User: A histidine sits just ahead of the two glycines that end my target, ubiquitin-related modifier 1 from Aspergillus oryzae. How does my starting nanobody meet that tail and the surface nearby?

Target: MTTDTEINPESARPEAHGSLSVTVEFTGGLEMLFSNERKHSVTLPARLSDGGRPSISFLLEYLVKNVMKDERKELFMLEDNVRPGILVLINDADWELEGEEKYELQPADNIVFVSTLHGG

Starting nanobody: EVQLVESGGGVVQPGGSLRLSCAASGFTFDSYSMYWYRQAAGIERELIAAIKRSGEPLYVDSVKGRFTISRDNSENTMYLQMNSLRAEDTGLYYCARSPRPRRERRGGGGGGMSWGQGTLVTVSS

Modelled complex:
């Protein structure tokens, strides 16, 4: 009955050393660019060098630089943002409802990137 | 009460077709983006198609050209027409309603995804 020994991130996690952890998921084929792994735990600085907080924009650059294992960066990013056709969900909500690339990340956020094709 | 009820699943041979329906009630249907998710055995469910409030459809590559998502706001119903079915399309298909836009401070309680019960699609030779 005592198998739940993990600290709940929302209830007890300190930010004392300036880090922020989120989960990133890649689906719809994007996982091939990231070691064929759907889920990634990502730790970011809680504050950027300019004093600001990390946004989705910061996360995108971090992922390309530090997590992506495929050299075809244009399949994920184009002109400093996600490639057109990538659906971004922030805690299940379409990122257009949350401020898109300017959304400021929160501890334990779940960010999902889905490669889609416009069917229209 | 929000309800999403999927129907139309069944057993079909490869190359066959099925049409799934999602009857929605308990909310203003045309105010929400709607999704189809699929869950194969041993795998977490994944989004395969979305239809925005505008009617704009989006598809993952594995279903593009074979599946068509649509909505009929007058009937509060979303559809998934599945053609050219393959064995890898076998799974539980879930209708889902997007969360509402967050109008409150970040970190407050937000709406979650609303889910249907799932309808089983089996593609077998």
């Amino acid at each position: 009955m005592t198998t739940d020994t993990e600290i709940n991130p929302e209830s007890a996690r300190p930010e004392a050393h300036g880090s922020l952890s989120v989960t990133v998921e890649f689906t719809g084929g994007l996982e091939m660019l990231f070691s064929n792994e759907r889920k990634h735990s990502v730790t970011l600085p809680a504050r950027l060098s300019d004093g600001g907080r990390p946004s989705i924009s910061f996360l995108l650059e971090y992922l390309v630089k530090n997590v992506m294992k495929d050299e075809r960066k244009e399949l994920f990013m184009l002109e400093d943002n996600v490639r057109p056709g990538i659906l971004v969900l922030i805690n299940d909500a379409d990122w257009e409802l949350e401020g898109e690339e300017k959304y400021e990340l929160q501890p334990a956020d779940n960010i999902v990137f889905v490669s889609t094709l416009h069917g229209g | 009460e929000v309800q999403l009820v999927e129907s139309g699943g069944g057993v079909v041979q490869p190359g066959g077709s099925l049409r799934l329906s999602c009857a929605a009630s308990g909310f203003t249907f045309d105010s929400y983006s709607m999704y189809w998710y699929r869950q194969a055995a041993g795998i977490e469910r994944e989004l395969i198609a979305a239809i925005k409030r505008s009617g704009e459809p989006l598809y993952v590559d594995s279903v593009k050209g074979r599946f068509t998502i649509s909505r009929d706001n007058s009937e509060n119903t979303m559809y998934l027409q599945m053609n050219s079915l393959r064995a890898e399309d076998t799974g539980l298909y879930y209708c889902a309603r997007s969360p509402r836009p967050r109008r409150e401070r970040r970190g407050g309680g937000g709406g979650g995804m609303s889910w249907g019960q799932g309808t089983l699609v089996t593609v077998s030779s």

Model: Every structure and binding effect discussed here is computed, not measured. Numbering runs sequentially along each chain, without an antibody scheme.

The histidine is target His118, which hydrogen bonds with Glu56 in the binder's CDR2 loop. Binder Pro57 and Tyr59 pair their backbones with the tail, while Leu58 rests on it. Binder Lys52 forms salt bridges with target Asp94 and Glu96, and CDR3 covers target Asp92, Ala93 and Leu97. The framework also takes part, with binder Glu44, Arg45 and Leu47 meeting target Lys39, Arg38 and Leu87, respectively.

User: What is the impact of P57R on binding strength?

Model: Predicted binding strength increases. Binder residue 57 keeps its backbone hydrogen bond with target Gly119, while its packing shifts from Gly119 to Gly120. A long, positive side chain may suit the end of the target chain. This design becomes the parent sequence, on which further changes are made and judged.

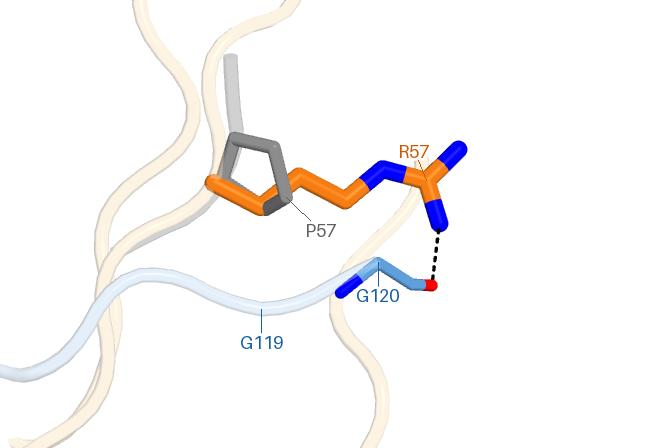
P57R beside target Gly119 and Gly120, with the old side chain gray, the new one orange and target residues blue. These views use one predicted model apiece and draw its polar contacts as dashes; the discussion ignores those that don't recur across predictions.

User: Is the design with Y35K and Y59F a stronger or weaker binder than the parent sequence?

Model: A far weaker one, by prediction. In the parent sequence, binder Tyr35 grazes target Leu89 and Asp94, and binder Tyr59 holds target Leu117 and Gly119. The new design cannot be placed reliably on the target, so neither change can be singled out. Both are dropped.

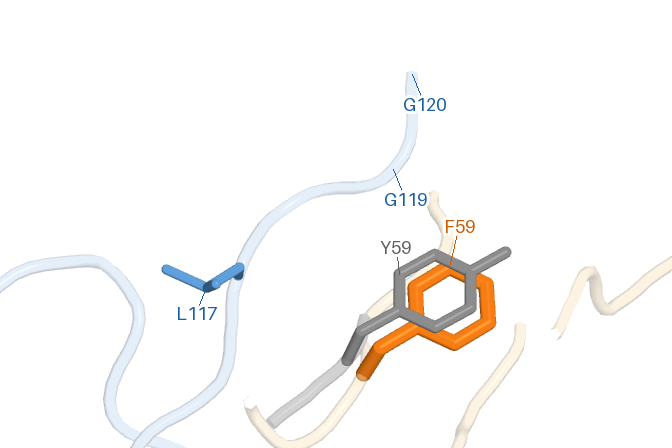
Y59F with target Leu117, Gly119 and Gly120.

User: Would you expect M113R to destabilise the complex?

Model: No, predicted stability stays about the same. Binder Met113 lies against target Asp92, whereas arginine finds no lasting partner. Elsewhere, binder Arg53 gains a salt bridge to target Glu96 and binder Arg105 loses one to target Glu98, so the shifts may offset each other. Met113 stays.

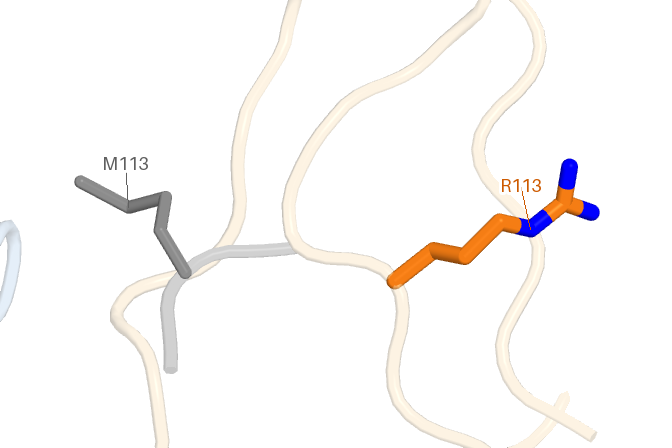
M113R, with the old binder laid onto the new pose and no target residue near enough to draw.

User: Does Y59M leave binding intact?

Model: Yes, modelled binding is essentially untouched. Methionine keeps the backbone hydrogen bond with target Leu117 and leans on Gly120 instead of Gly119. Binder Glu56 loses its hold on target His118, but binder Lys64 gains hydrogen bonds to the tail's backbone. An aromatic ring seems dispensable here, though the parent sequence keeps Tyr59.

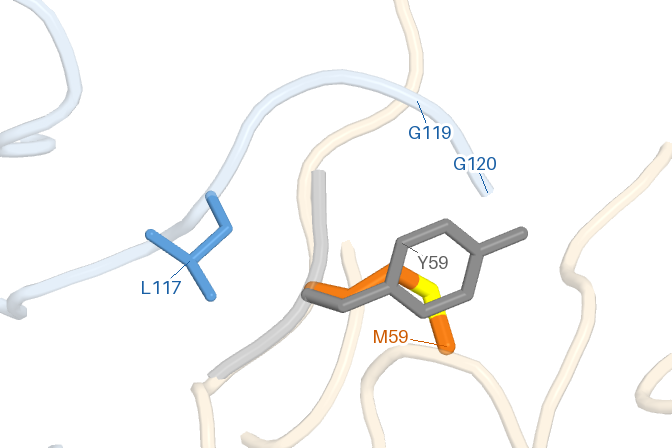
Y59M beside target Leu117, Gly119 and Gly120.

User: Can the Y59E design out-bind the parent sequence?

Model: No, the prediction is that it probably falls short. The backbone bond with target Leu117 survives, but the packing against Gly119 goes. Unlike tyrosine or methionine, charged glutamate may prefer water to lying along the tail. The change is not kept.

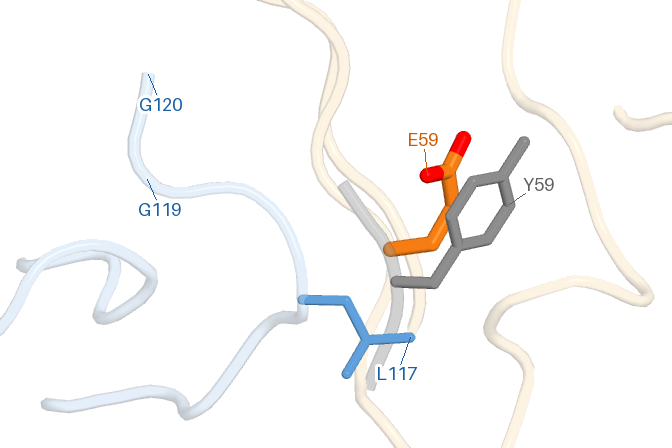
Y59E beside target Leu117, Gly119 and Gly120.

User: Consider R100L with G110P. Does the pair raise, lower or preserve binding?

Model: It raises predicted binding. Neither CDR3 position touches the target steadily, before or after. Binder Met113 gains a backbone hydrogen bond to target Asp92, binder Glu44 trades a backbone bond to target Arg38 for a salt bridge, and binder Arg105 loses its bridge to target Glu98. The effect may come through loop shape, but neither change can be credited alone. Both enter the parent sequence.

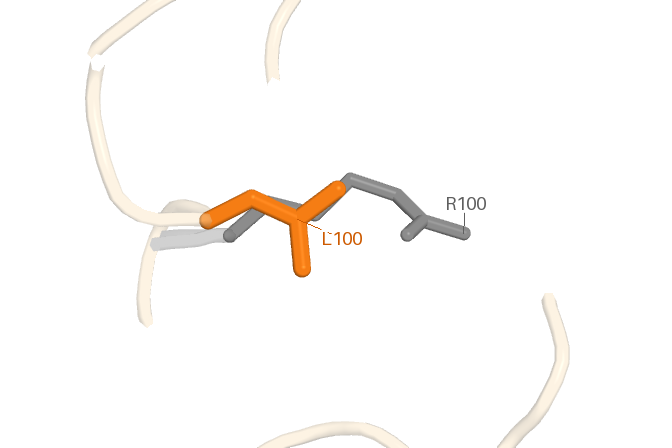
R100L, with no target residue close enough to draw.

User: How does S98E affect binding strength?

Model: Computed binding strength is about the same. Binder Ser98 has no stable contact, and glutamate only brushes target Asp94 and Leu97, while binder Met113 loses its backbone bond to target Asp92. The parent sequence is unchanged.

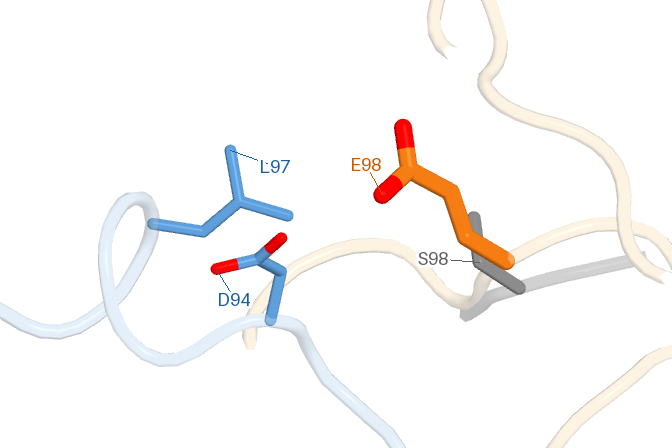
S98E near target Asp94 and Leu97.

User: Which better describes the R57Q design, stronger or weaker than the parent sequence?

Model: Neither; it is predicted to bind equivalently. Glutamine makes the same backbone hydrogen bond with target Gly119, although binder Leu58 slips off target His118. This suggests that position 57 does not need a positive charge. The change is not adopted.

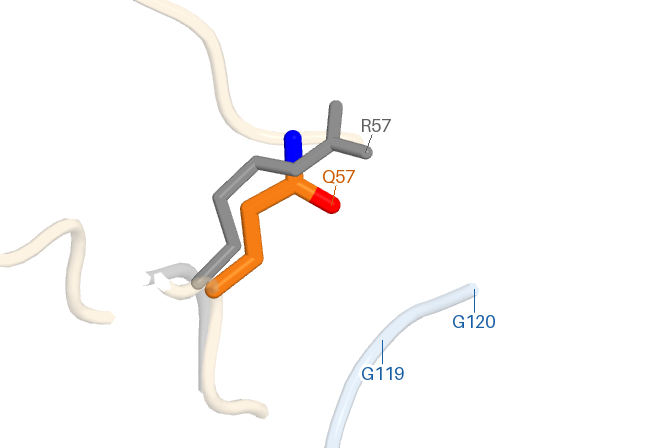
R57Q with target Gly119 and Gly120.

User: Would you expect E56H to destabilise the complex?

Model: Yes, the modelled complex is probably destabilised. Binder Glu56 both hydrogen bonds with and rests against target His118, whereas histidine hardly reaches it. Binder Leu58 loses contact with that ring too. A carboxylate seems the better partner, and Glu56 stays.

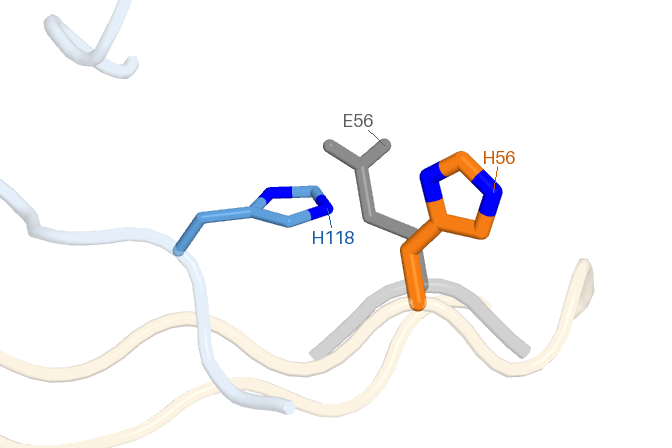
E56H next to target His118.

User: Do R57P and P99G together leave binding intact?

Model: Yes, and they are predicted to improve it. Binder Pro57 keeps the backbone bond with target Gly119 and adds packing there. Binder Gly99 exchanges proline's packing against target Asp92 and Ala93 for a backbone-to-backbone hydrogen bond with Asp92, perhaps allowed by glycine's flexibility. Binder Pro101 and Arg102 also settle against target Glu98 and Gln106, respectively. This comparison cannot divide the credit, and both changes carry forward.

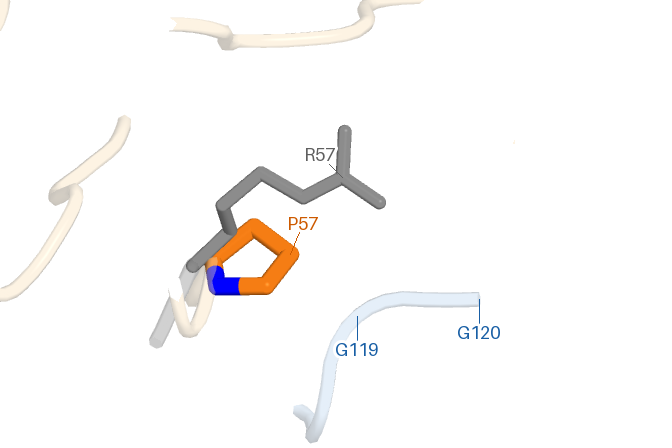
R57P beside target Gly119 and Gly120.

User: Can the M113Y design out-bind the parent sequence?

Model: No, it falls far short in the prediction. Tyrosine keeps methionine's backbone bond and packing with target Asp92, so the local contacts do not explain the drop. Despite some gains elsewhere, binder Leu47 leaves target Leu87 and binder Asp61 leaves target Leu117, hinting that the rigid ring shifts the whole binder. Met113 is retained.

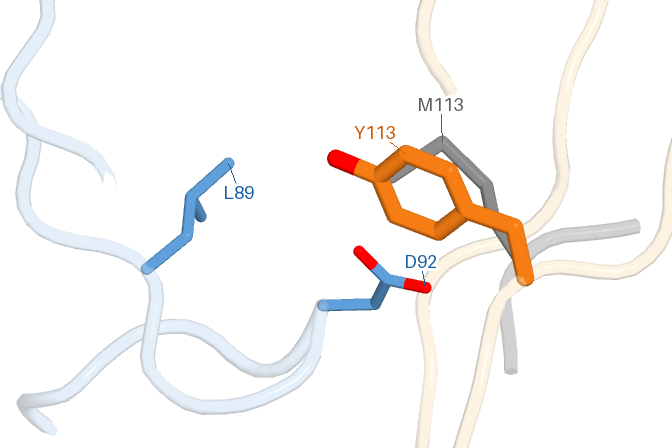
M113Y with target Leu89 and Asp92.

User: Consider L58E with G99R. Is binding raised, lowered or preserved?

Model: Predicted binding is sharply lowered, and no dependable bound arrangement emerges. In the parent sequence, binder Leu58 lies against target Thr116 and His118, and binder Gly99 bonds to the backbone of target Asp92. Charge at the first position or bulk at the second could be responsible. Neither change is kept.

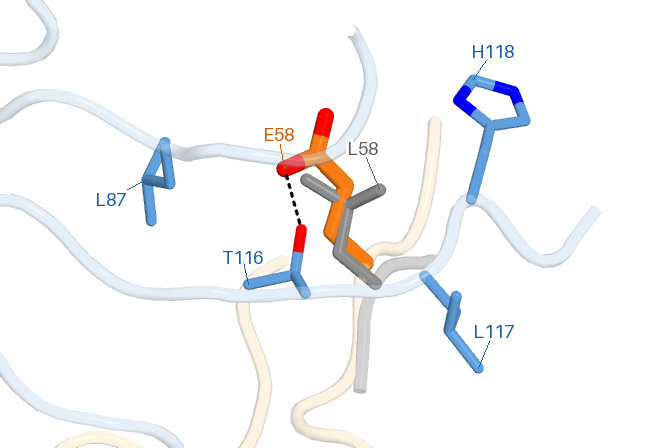
L58E among target Leu87, Thr116, Leu117 and His118.

User: What does K52N do to binding strength?

Model: Computed binding strength decreases greatly. Binder Lys52 bridges target Asp94 and Glu96, while the shorter, neutral asparagine makes no lasting contact. Binder Arg45 and Leu47 also lose their contacts with target Arg38 and Leu87. This acidic patch appears to need a positive charge with reach, so Lys52 stays.

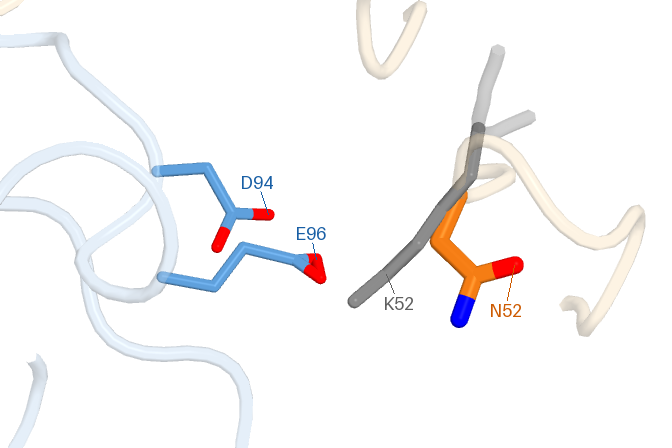
K52N near target Asp94 and Glu96.

User: Does combining E56K and G108P give a stronger or weaker binder than the parent sequence?

Model: A weaker one, as modelled. Binder Lys56 lacks glutamate's hydrogen bond to target His118, and binder Pro57 comes away from target Gly119. Binder Pro108 touches target Ala108, where glycine had no steady partner. A disturbed grip on the tail would fit the E56H result, but the two changes are not separated here. Both are dropped.

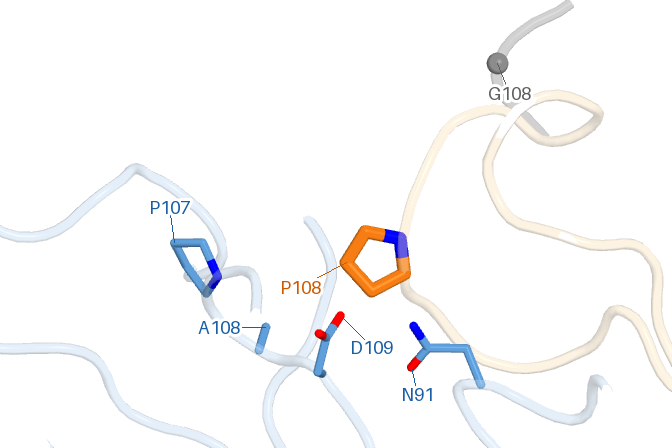
G108P, with the old binder laid onto the new pose, near target Asn91, Pro107, Ala108 and Asp109.

User: Would you expect P57R to destabilise the complex of the current parent sequence?

Model: No, it is expected to stabilise it slightly. Arginine keeps the backbone bond with target Gly119 and loses proline's packing there, so the contacts do not account for the gain. This becomes the parent sequence. It differs from the earlier R100L and G110P design only by P99G, which indicates that the glycine helps in its own right.

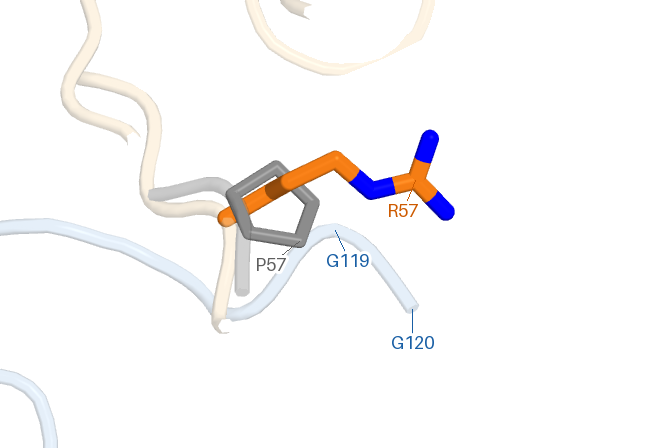
P57R with target Gly119 and Gly120.

User: Does R53Y leave binding intact?

Model: No, it impairs predicted binding. Binder Arg53 only grazes target Leu97, and tyrosine does little more at Glu96 and Leu97. However, binder Pro101 loses its packing with target Leu97, and binder Arg102 its backbone bond to target Glu98. The ring may unsettle CDR3 on this helix. The change is discarded.

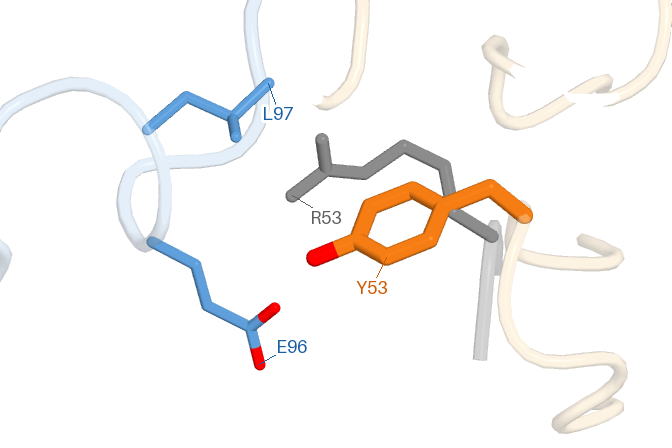
R53Y near target Glu96 and Leu97.

User: Can a design with S98E out-bind the current parent sequence?

Model: Yes, by a slight predicted margin. Binder Ser98 skims target Asp92, while the glutamate sits near target Asp94, a pairing of like charges that does not explain a gain. The benefit may be indirect: binder Glu44 gains a salt bridge with target Arg38, and binder Lys64 meets target Gly119. The change is kept, though its earlier tie suggests it depends on the surrounding sequence.

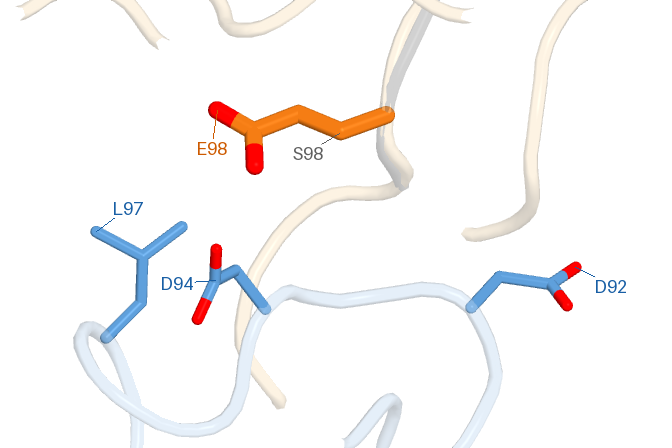
S98E with target Asp92, Asp94 and Leu97.

User: Consider R53I. Does it raise, lower or preserve binding?

Model: It preserves predicted binding. Isoleucine gives up arginine's faint contact with target Leu97. Binder Arg102 gains a salt bridge with target Asp109, while binder Leu58 loses touch with target His118. Position 53 seems to contribute little directly, even though tyrosine is costly there. Arg53 stays.

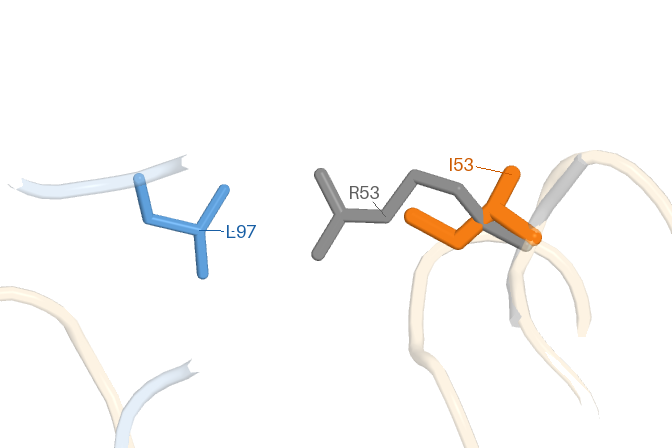
R53I near target Leu97.

User: Which design is best overall?

Model: The one carrying P57R, S98E, P99G, R100L and G110P. It is predicted to bind far better than the starting nanobody, with a confidently modelled interface.

Final sequence: EVQLVESGGGVVQPGGSLRLSCAASGFTFDSYSMYWYRQAAGIERELIAAIKRSGERLYVDSVKGRFTISRDNSENTMYLQMNSLRAEDTGLYYCAREGLPRRERRGGGPGGMSWGQGTLVTVSS

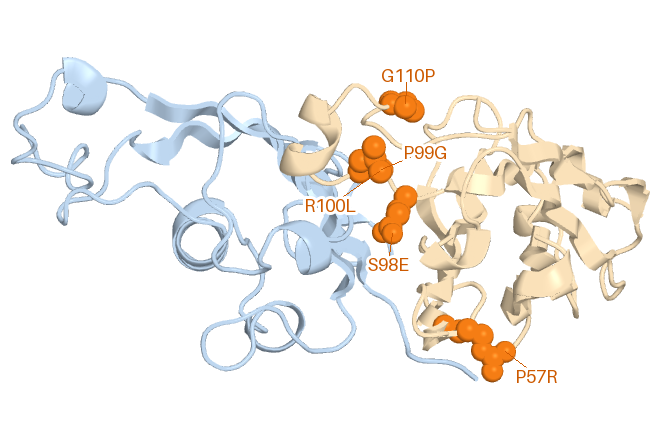
The whole final complex, with the target pale blue, the binder pale orange and side chains that differ from the start as orange spheres.

User: What does this target want from a binder?

Model: The predictions favor a long, positive side chain at binder position 52, where lysine bridges target Asp94 and Glu96. Along the target's tail, they favor binder Glu56 and Leu58 against His118, with backbone hydrogen bonds from binder positions 57 and 59. Arginine or glutamine serves at 57, and a large uncharged residue, tyrosine or methionine, at 59.

In CDR3, they favor glycine at 99, bonded to the backbone of target Asp92, and a flexible side chain such as methionine at 113. Binder Pro101 and Arg102 cover target Leu97, Glu98 and Gln106, while binder Leu100 and Pro110 help as a pair without steady contact. The binder's framework residues Glu44, Arg45 and Leu47 extend the interface, though alternatives there are untested.

The predictions argue against asparagine at binder position 52, tyrosine at 53 or 113, and probably histidine at 56 or glutamate at 59. They also disfavor Y35K with Y59F, L58E with G99R, and E56K with G108P, each judged only as a pair.